# Mutating a helical minibinder against UPF0102 protein JD82_04805

The target, UPF0102 protein JD82_04805 from Actinomycetota: MSATVGGTSSHRPRSRGRGAHLALGRRGEELAARYLTDRGLVVLSRNWRCREGELDIIATDRTTLVVCEVKTRSGPRFGEPAEAVTEDKQARIRRITSRWLSEFGVGWCPIRFDVLAVDCSPGRAPTVRHIPGAF

The starting design, a 72-residue minibinder: MNKDDLIDVLKAIEYQDKGYSAKKAVKIVAKYSKMSKKEIEKEIKKLYKIFKKNPNYRKFVKSLKKILKQLQ

In silico complex, binder last:
């Protein structure tokens, strides 16, 4: 009787940063979610996906549905602002939010779009900067 | 607080909307909640203060209960 062991795929990473980017993004989202809950918000959904993309965090402060885009960095900040979200990304986030509301049958709902800029630089404690109503 | 805590607070508000006293509503919910009676009362007071300023937020709170039920 022979057992078959599935072979490992040694697909070379396209860039040495791809796997690190996914882990960094996941860590940043975890830090952002904790930041929000520590400040009294309730996280309703994380990584909610539809055909047009993904919403990182959907939370509420009990008066408003707060849709949070998480921007995570692990390096110098002198390039571009961590909180920047392009107009195209903003429009996509608004469309995905509409799909989320439709999926849950939500009626009247005040909505705010926030950015959480997370800095996970090595050798330092992570930081979270919360920009309410960023767009 | 987490989603389960918020659900418990919203249940207490629902009991009061049905005519239960605040004390009785909190007592009922606290029996099965990880939140204490005092914690539930504190959260309810926050919400009623919000409703007093703008009654439309009652509509949003009802939507939150619906969302949370569907997420379970």

The site combined a target strand (Val42 to Ser45), a turn (Arg62 to Thr64), and a helix and loop bearing Trp100, Phe104, Val106 and Trp108. The binder's fourth helix lay across this largely hydrophobic surface, while its N-terminus met the strand and its third helix met the turn. All structures and binding effects here were computed, and none has been checked by experiment.

Each mutant was made from the best design up to that point, the incumbent, and compared with it.

## L71R

As a result of L71R, predicted affinity toward the target was gained. Binder Leu71 had rested on target Leu44 and Phe104, whereas arginine found no lasting partner. Elsewhere, binder Tyr57, Phe60 and Leu64 picked up target Pro110, Val106 and Leu44, respectively, while Phe60 left Trp108 and Leu64 left Thr60. The benefit may have come from this resettling of the fourth helix. L71R was carried forward.

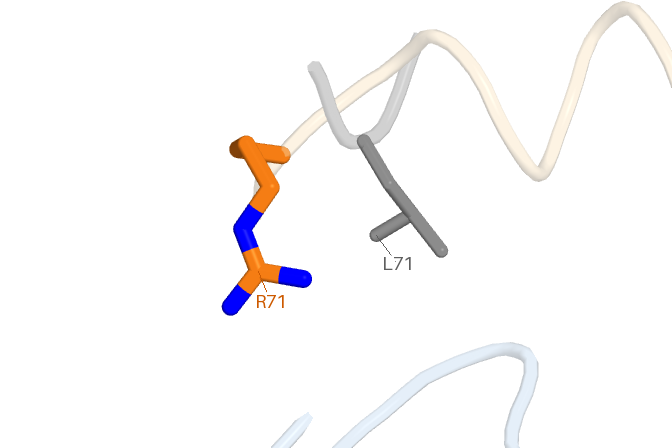
L71R with the old binder overlaid on the new pose and no target residue near enough to draw; close-ups show old side chains in gray, new ones in orange and target residues in blue. In every panel, a dashed line is a polar contact in that particular model; the text counts only contacts that most of the models share.

## I50V, F60Y and L68Y

Of the two, the incumbent and the I50V/F60Y/L68Y mutant, the better predicted binder was by far the incumbent. The mutant could not be placed reliably. Binder Ile50 had touched target Thr63, Leu68 had covered target Leu44, and Phe60 had nestled among target Arg62, Thr63, Thr64, Val106 and Cys109. Burying a tyrosine hydroxyl could be costly, but no mutation could be singled out.

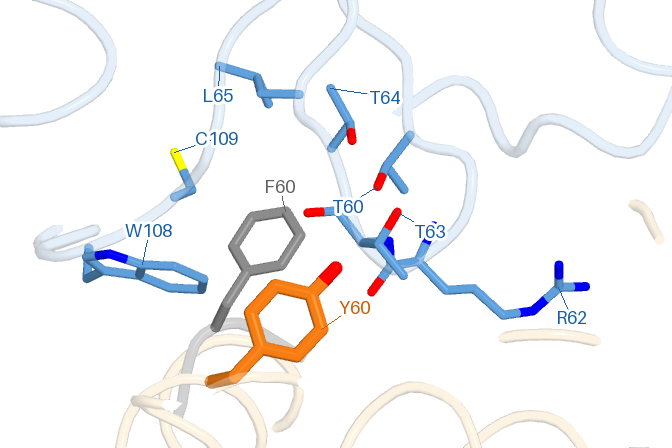
F60Y overlaid on the earlier pose, near target Arg62, Thr63, Thr64 and Cys109.

## F60A

The way I read the models, F60A was a large loss for predicted binding. No trustworthy complex emerged. Binder Phe60 had bridged the target's Arg62 turn and its Val106 to Cys109 loop, a gap that alanine's methyl group could hardly fill. I inferred that this ring was an anchor.

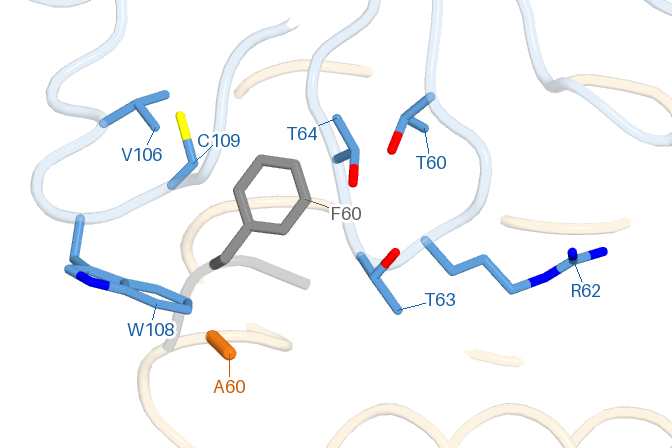
F60A overlaid on the earlier pose, near target Arg62, Thr63, Val106 and Cys109.

## M1H, K3V and Q70I

It would seem that M1H, K3V and Q70I left predicted affinity much lower. Binder Met1 had leaned on target Arg62, Lys3 had grazed target Val42 and Val43, and Gln70 had lain against target Phe104. With both ends of the chain altered and no dependable pose, the cause stayed unresolved.

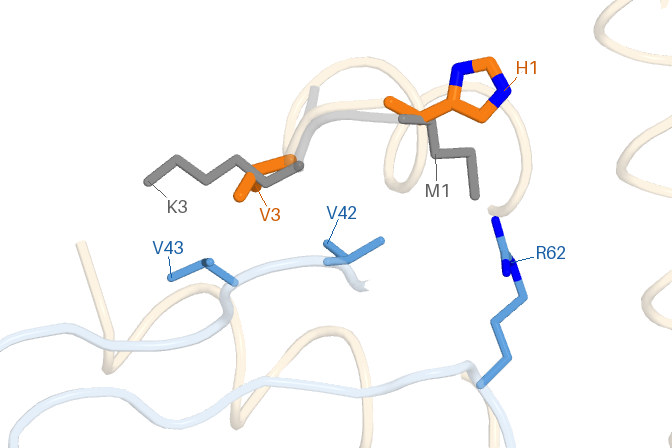
K3V and M1H overlaid on the earlier pose, with target Val42, Val43 and Arg62.

## K3Q, S36T and N56R

With K3Q, S36T and N56R, predicted binding improved relative to the incumbent. Where binder Lys3 had only brushed the strand, Gln3 hydrogen-bonded to the backbone of target Val43. An amide suits a strand edge with unpaired backbone groups. Binder Arg56 lay on target Trp108, as Asn56 had, perhaps offering the ring a favorable positive charge. Binder position 36 stayed off the interface, and Leu64 recovered target Thr60. All three mutations were kept, with their separate contributions unknown.

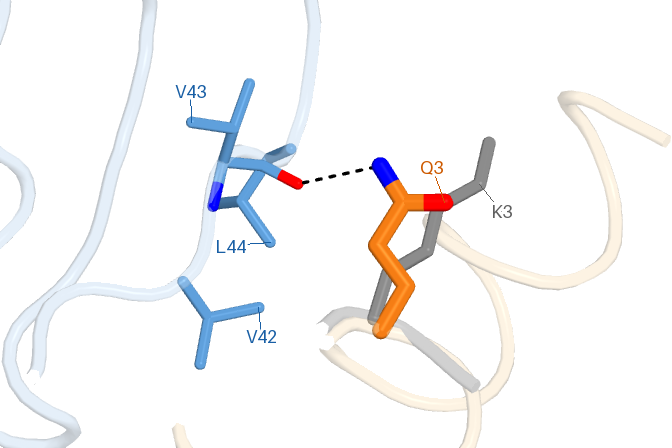
K3Q beside target Val42, Val43 and Leu44.

## N2F, E43A and R56K

In simulations of the complex, the N2F/E43A/R56K mutant was predicted to bind far less favorably than the incumbent. Its placement was uncertain. Binder Asn2 and Glu43 had only skimmed target Val42 and Arg62, respectively, while Arg56 had rested on target Trp108. Removing an acid near Arg62 or a flat guanidinium from the tryptophan could each have mattered.

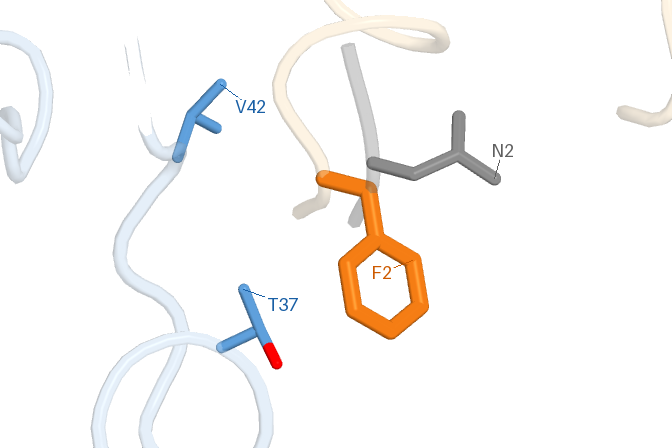
N2F overlaid on the earlier pose, with target Thr37 and Val42.

## Y32N and S63N

As a result of Y32N and S63N, predicted affinity was lost. Binder position 32, in the second helix, made no persistent contact before or after. Binder Ser63 had grazed target Val106, and Asn63 hydrogen-bonded to the backbone of target Gly105. The new bond did not explain the decline, and the incumbent stayed.

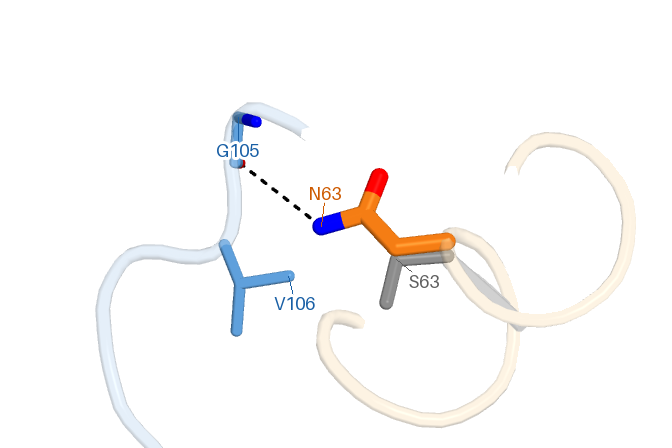
S63N with target Gly105 and Val106.

## S63N

Between the incumbent and the S63N mutant, the incumbent was the better predicted binder by a wide margin. Binder Asn63 again reached the backbone of target Gly105, so an added hydrogen bond was no guarantee of improvement. The previous pair had fared less badly, suggesting that Y32N softened the loss indirectly.

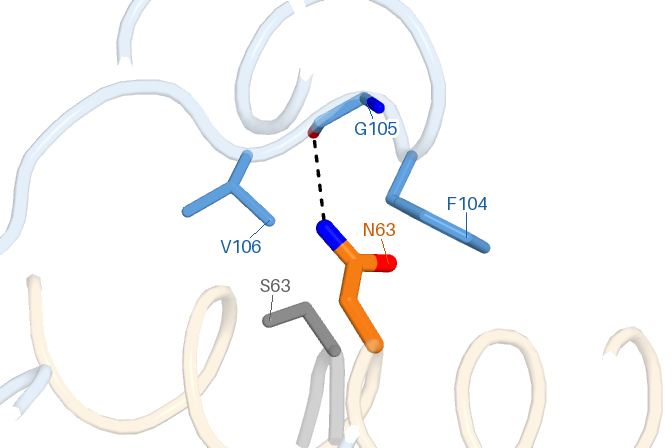
S63N with target Phe104, Gly105 and Val106.

## N2S, Y57S and Q70L

As I saw it, N2S, Y57S and Q70L were a heavy loss for predicted binding. Binder Tyr57 had spanned target Thr63, Trp108 and Pro110, but serine merely brushed target Arg62. Binder Leu70 kept the contact with target Phe104, while Ser2 lost a faint one with target Val42. Binder Phe60 gained target Leu65, and Met1 left target Arg62. The missing ring was a plausible but unproven cause.

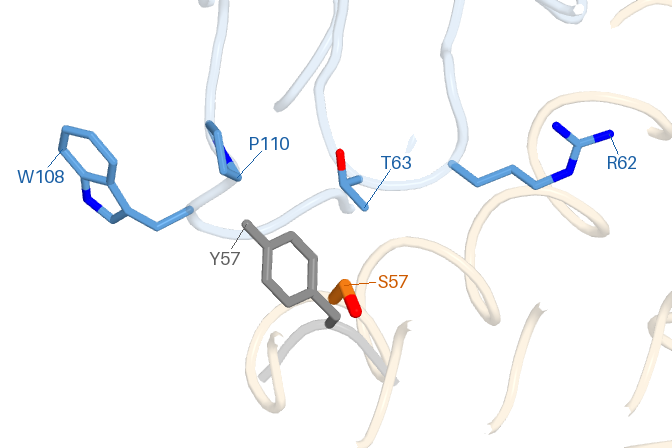
Y57S with target Arg62, Thr63, Trp108 and Pro110.

## E43D, N54V and R56H

It appeared that E43D, N54V and R56H left computed affinity far lower. No convincing pose was found. Binder Glu43 had lightly touched target Arg62, and Asn54 and Arg56 had both met target Trp108, the former only faintly. Aspartate and histidine shorten the reach toward these partners, though neither was tested alone.

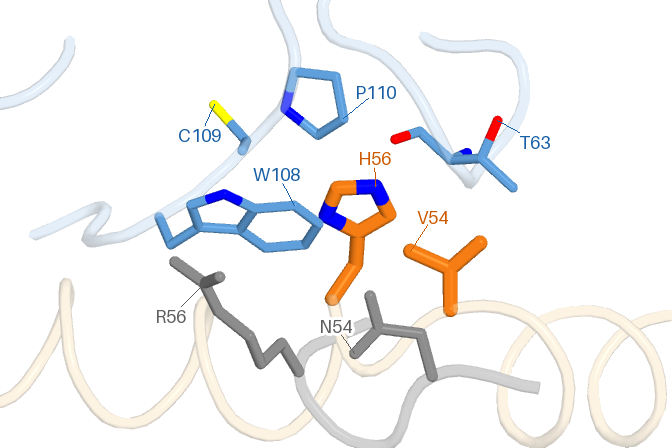
R56H and N54V overlaid on the earlier pose, near target Thr63, Trp108 and Pro110.

## N2K, L64F and I67D

For N2K, L64F and I67D, predicted binding deteriorated sharply against the incumbent. The mutant had no reliable pose. Binder Ile67 had sat among target Trp100, Phe104 and Val106, hydrophobic surroundings ill suited to a carboxylate. Phenylalanine may also have crowded the spot binder Leu64 had filled against target Leu44 and Thr60. Binder Asn2 had only grazed target Val42.

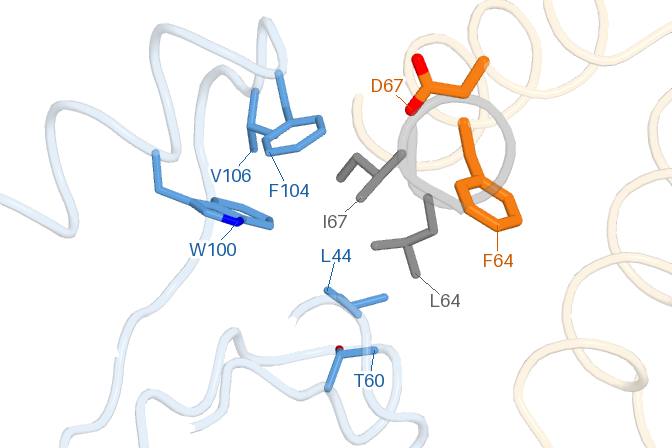
I67D and L64F overlaid on the earlier pose, with target Leu44, Thr60, Trp100, Phe104 and Val106.

## Y32N, S63N and R71L

In simulations, the Y32N/S63N/R71L mutant was predicted to bind more favorably than the incumbent. Binder Arg71 had by then come to touch target Ser45 and hydrogen-bond to the Leu44 backbone. Leucine restored the hydrophobic contact with target Leu44 and Phe104, and binder Gln3 took up a bond to that backbone. Binder Asn63 now rested on target Val106 and bonded to the Trp108 backbone, while Asn32 stayed clear of the target. Binder Phe60 traded target Val106 for Leu65 and Pro110, and Tyr57 let go of Trp108 and Pro110.

Y32N and S63N had lost as a pair, so R71L made the difference here. Yet arginine had beaten leucine in the starting design, so the preference at position 71 apparently depended on the rest of the binder. All three mutations were carried forward.

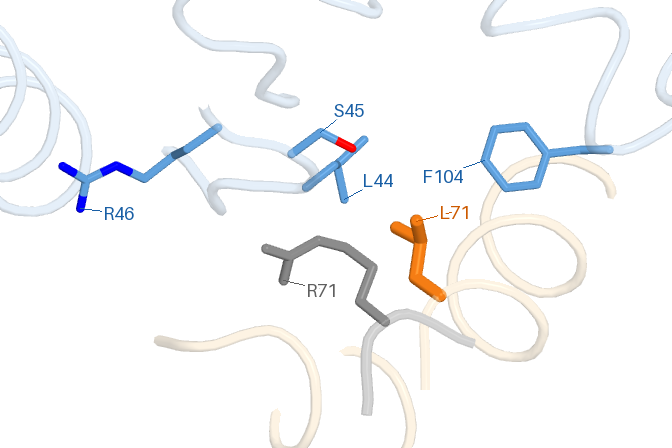
R71L with target Leu44, Ser45, Arg46 and Phe104.

## K69E

K69E brought a gain in predicted affinity toward the target. Neither residue at binder position 69 held a contact, and the only addition was binder Asn63 touching target Gly107. The contacts explained little, although an acid might have eased repulsion on this lysine-rich helix. The mutant became the incumbent.

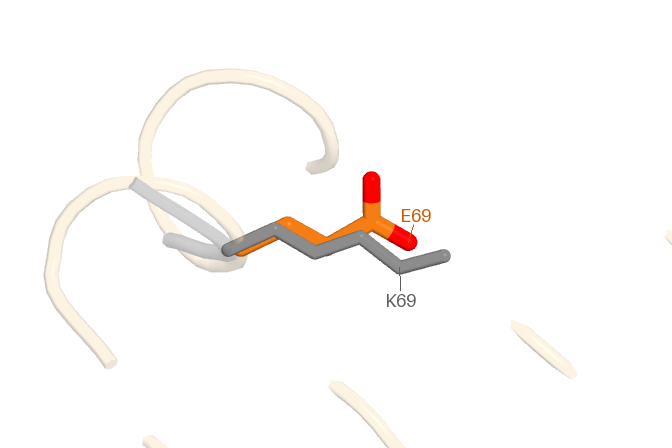
K69E, with no target residue near enough to draw.

## N63D, Q70T and L71E

Of the incumbent and the N63D/Q70T/L71E mutant, the models strongly preferred the incumbent. The mutant adopted a different pose, with none of the new residues engaged. Binder Asn63 had held the target's Val106 to Trp108 loop, Gln70 had touched target Phe104 and bonded to its backbone, and Leu71 had covered target Leu44 and Phe104. Aspartate lacks asparagine's side-chain hydrogen-bond donor, threonine is shorter than glutamine, and glutamate is charged, so each may have contributed.

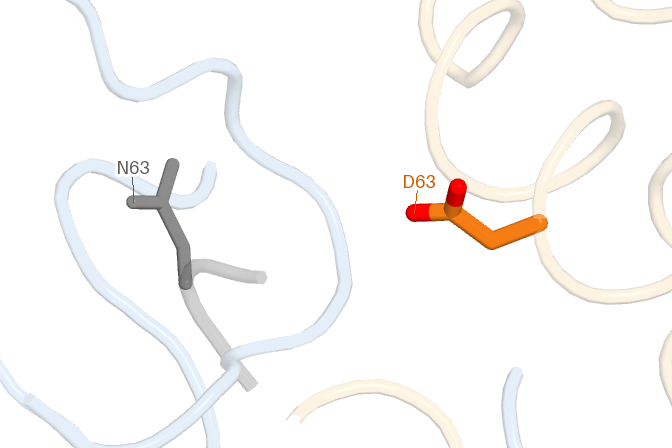
N63D with the old binder overlaid on the new pose and no target residue near enough to draw.

## I67Y

To my eye, I67Y was a major loss for predicted binding. No credible complex was obtained. The hollow that binder Ile67 had filled between target Trp100, Phe104 and Val106 probably could not accept a larger, polar-tipped ring. Together with the earlier mutant containing I67D, this pointed to a compact hydrophobic side chain.

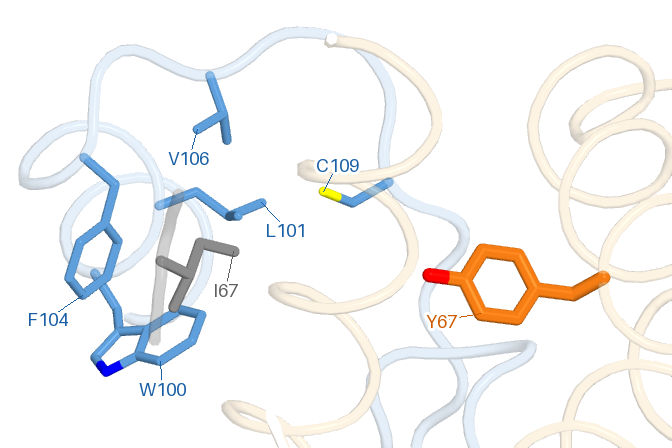
I67Y overlaid on the earlier pose, near target Trp100, Phe104 and Val106.

## N63H

It would seem that N63H left modeled affinity much lower. The mutant found no dependable pose. Binder Asn63 had fitted against target Val106 and Gly107 while bonding to the Trp108 backbone. A bulkier imidazole presumably could not reproduce that fit.

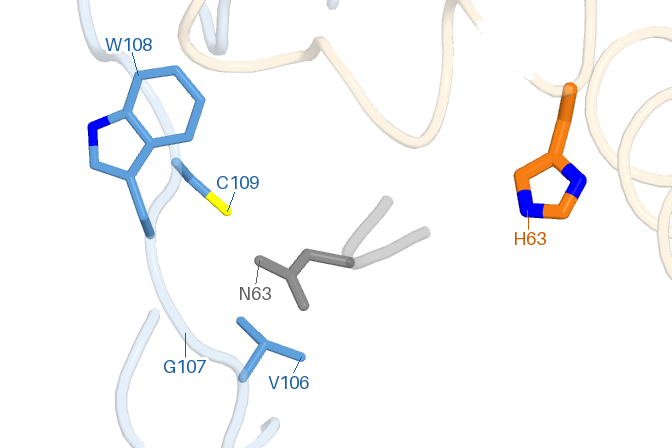
N63H overlaid on the earlier pose, with target Val106, Gly107, Trp108 and Cys109.

## R56L, Y57W and L71F

With R56L, Y57W and L71F, predicted binding fell far below the incumbent's. The binder's position became uncertain. Binder Arg56 had lain on target Trp108, Tyr57 on target Thr63, and Leu71 on target Leu44 and Phe104. The larger rings may have crowded the interface, or the arginine may have been missed.

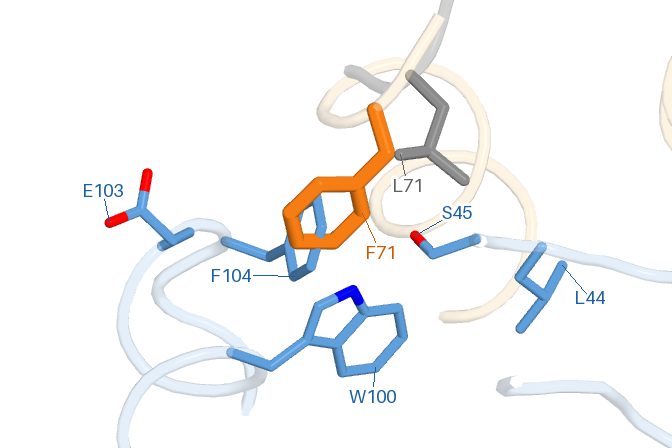
L71F overlaid on the earlier pose, near target Leu44, Trp100 and Phe104.

## D4K and I7L

In simulations of the complex, the D4K/I7L mutant was predicted to bind more favorably than the incumbent. Neither position, both in the binder's first helix, held a target contact before or after. Binder Met1 left target Arg62, and Lys59 and Phe60 left target Trp108. These changes did not explain the gain, which may have arisen within the binder. Both mutations were kept.

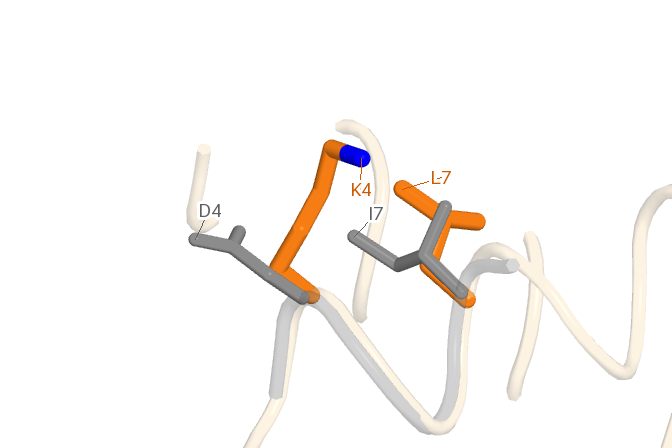
D4K and I7L, with no target residue near enough to draw.

## The final design and what the target wants

The D4K/I7L mutant was the best design overall: MNQKDLLDVLKAIEYQDKGYSAKKAVKIVAKNSKMTKKEIEKEIKKLYKIFKKNPRYRKFVKNLKKILEQLQ

It differed from the start by K3Q, D4K, I7L, Y32N, S36T, N56R, S63N and K69E. Its interface was confidently modeled, and its predicted binding was far better than that of the starting design.

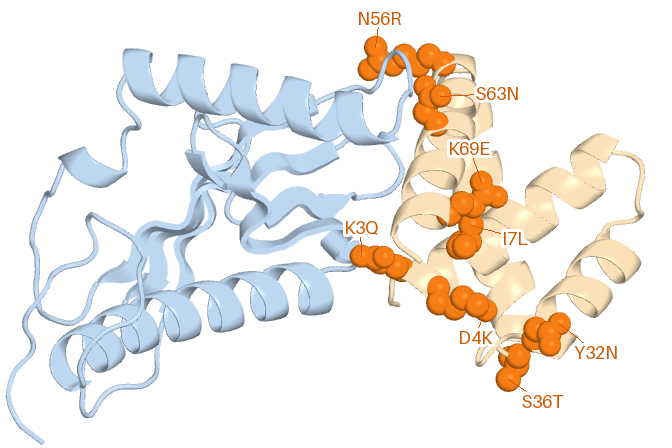
The whole final complex, with the target pale blue, the binder pale orange and side chains that differ from the start as orange spheres.

The predictions favored a helix with closely fitted hydrophobic side chains. The clearest cases were binder Phe60, between the target's Arg62 turn and Cys109 and Pro110, and binder Ile67, among target Trp100, Phe104 and Val106. Binder Leu64 and Leu71 covered target Leu44, although the preference at position 71 depended on context.

Around that core, the favored design used amides to reach target backbone: binder Gln3 to Val43 and Leu44, Gln70 to Phe104, and Asn63 to Trp108. Asn63 appeared in a winning mutant only alongside Asn32 and Leu71. Binder Arg56 lay on target Trp108, Tyr57 lay on target Thr63, and Glu43 formed a salt bridge with target Arg62, though none was tested alone. Positions away from the interface also mattered, as K69E and D4K/I7L showed.

The predictions argued most directly against shrinking binder Phe60 to alanine, enlarging Ile67 to tyrosine, or replacing Asn63 with histidine. Less directly, they disfavored acids facing the target's hydrophobic patch and larger rings at positions that were already filled.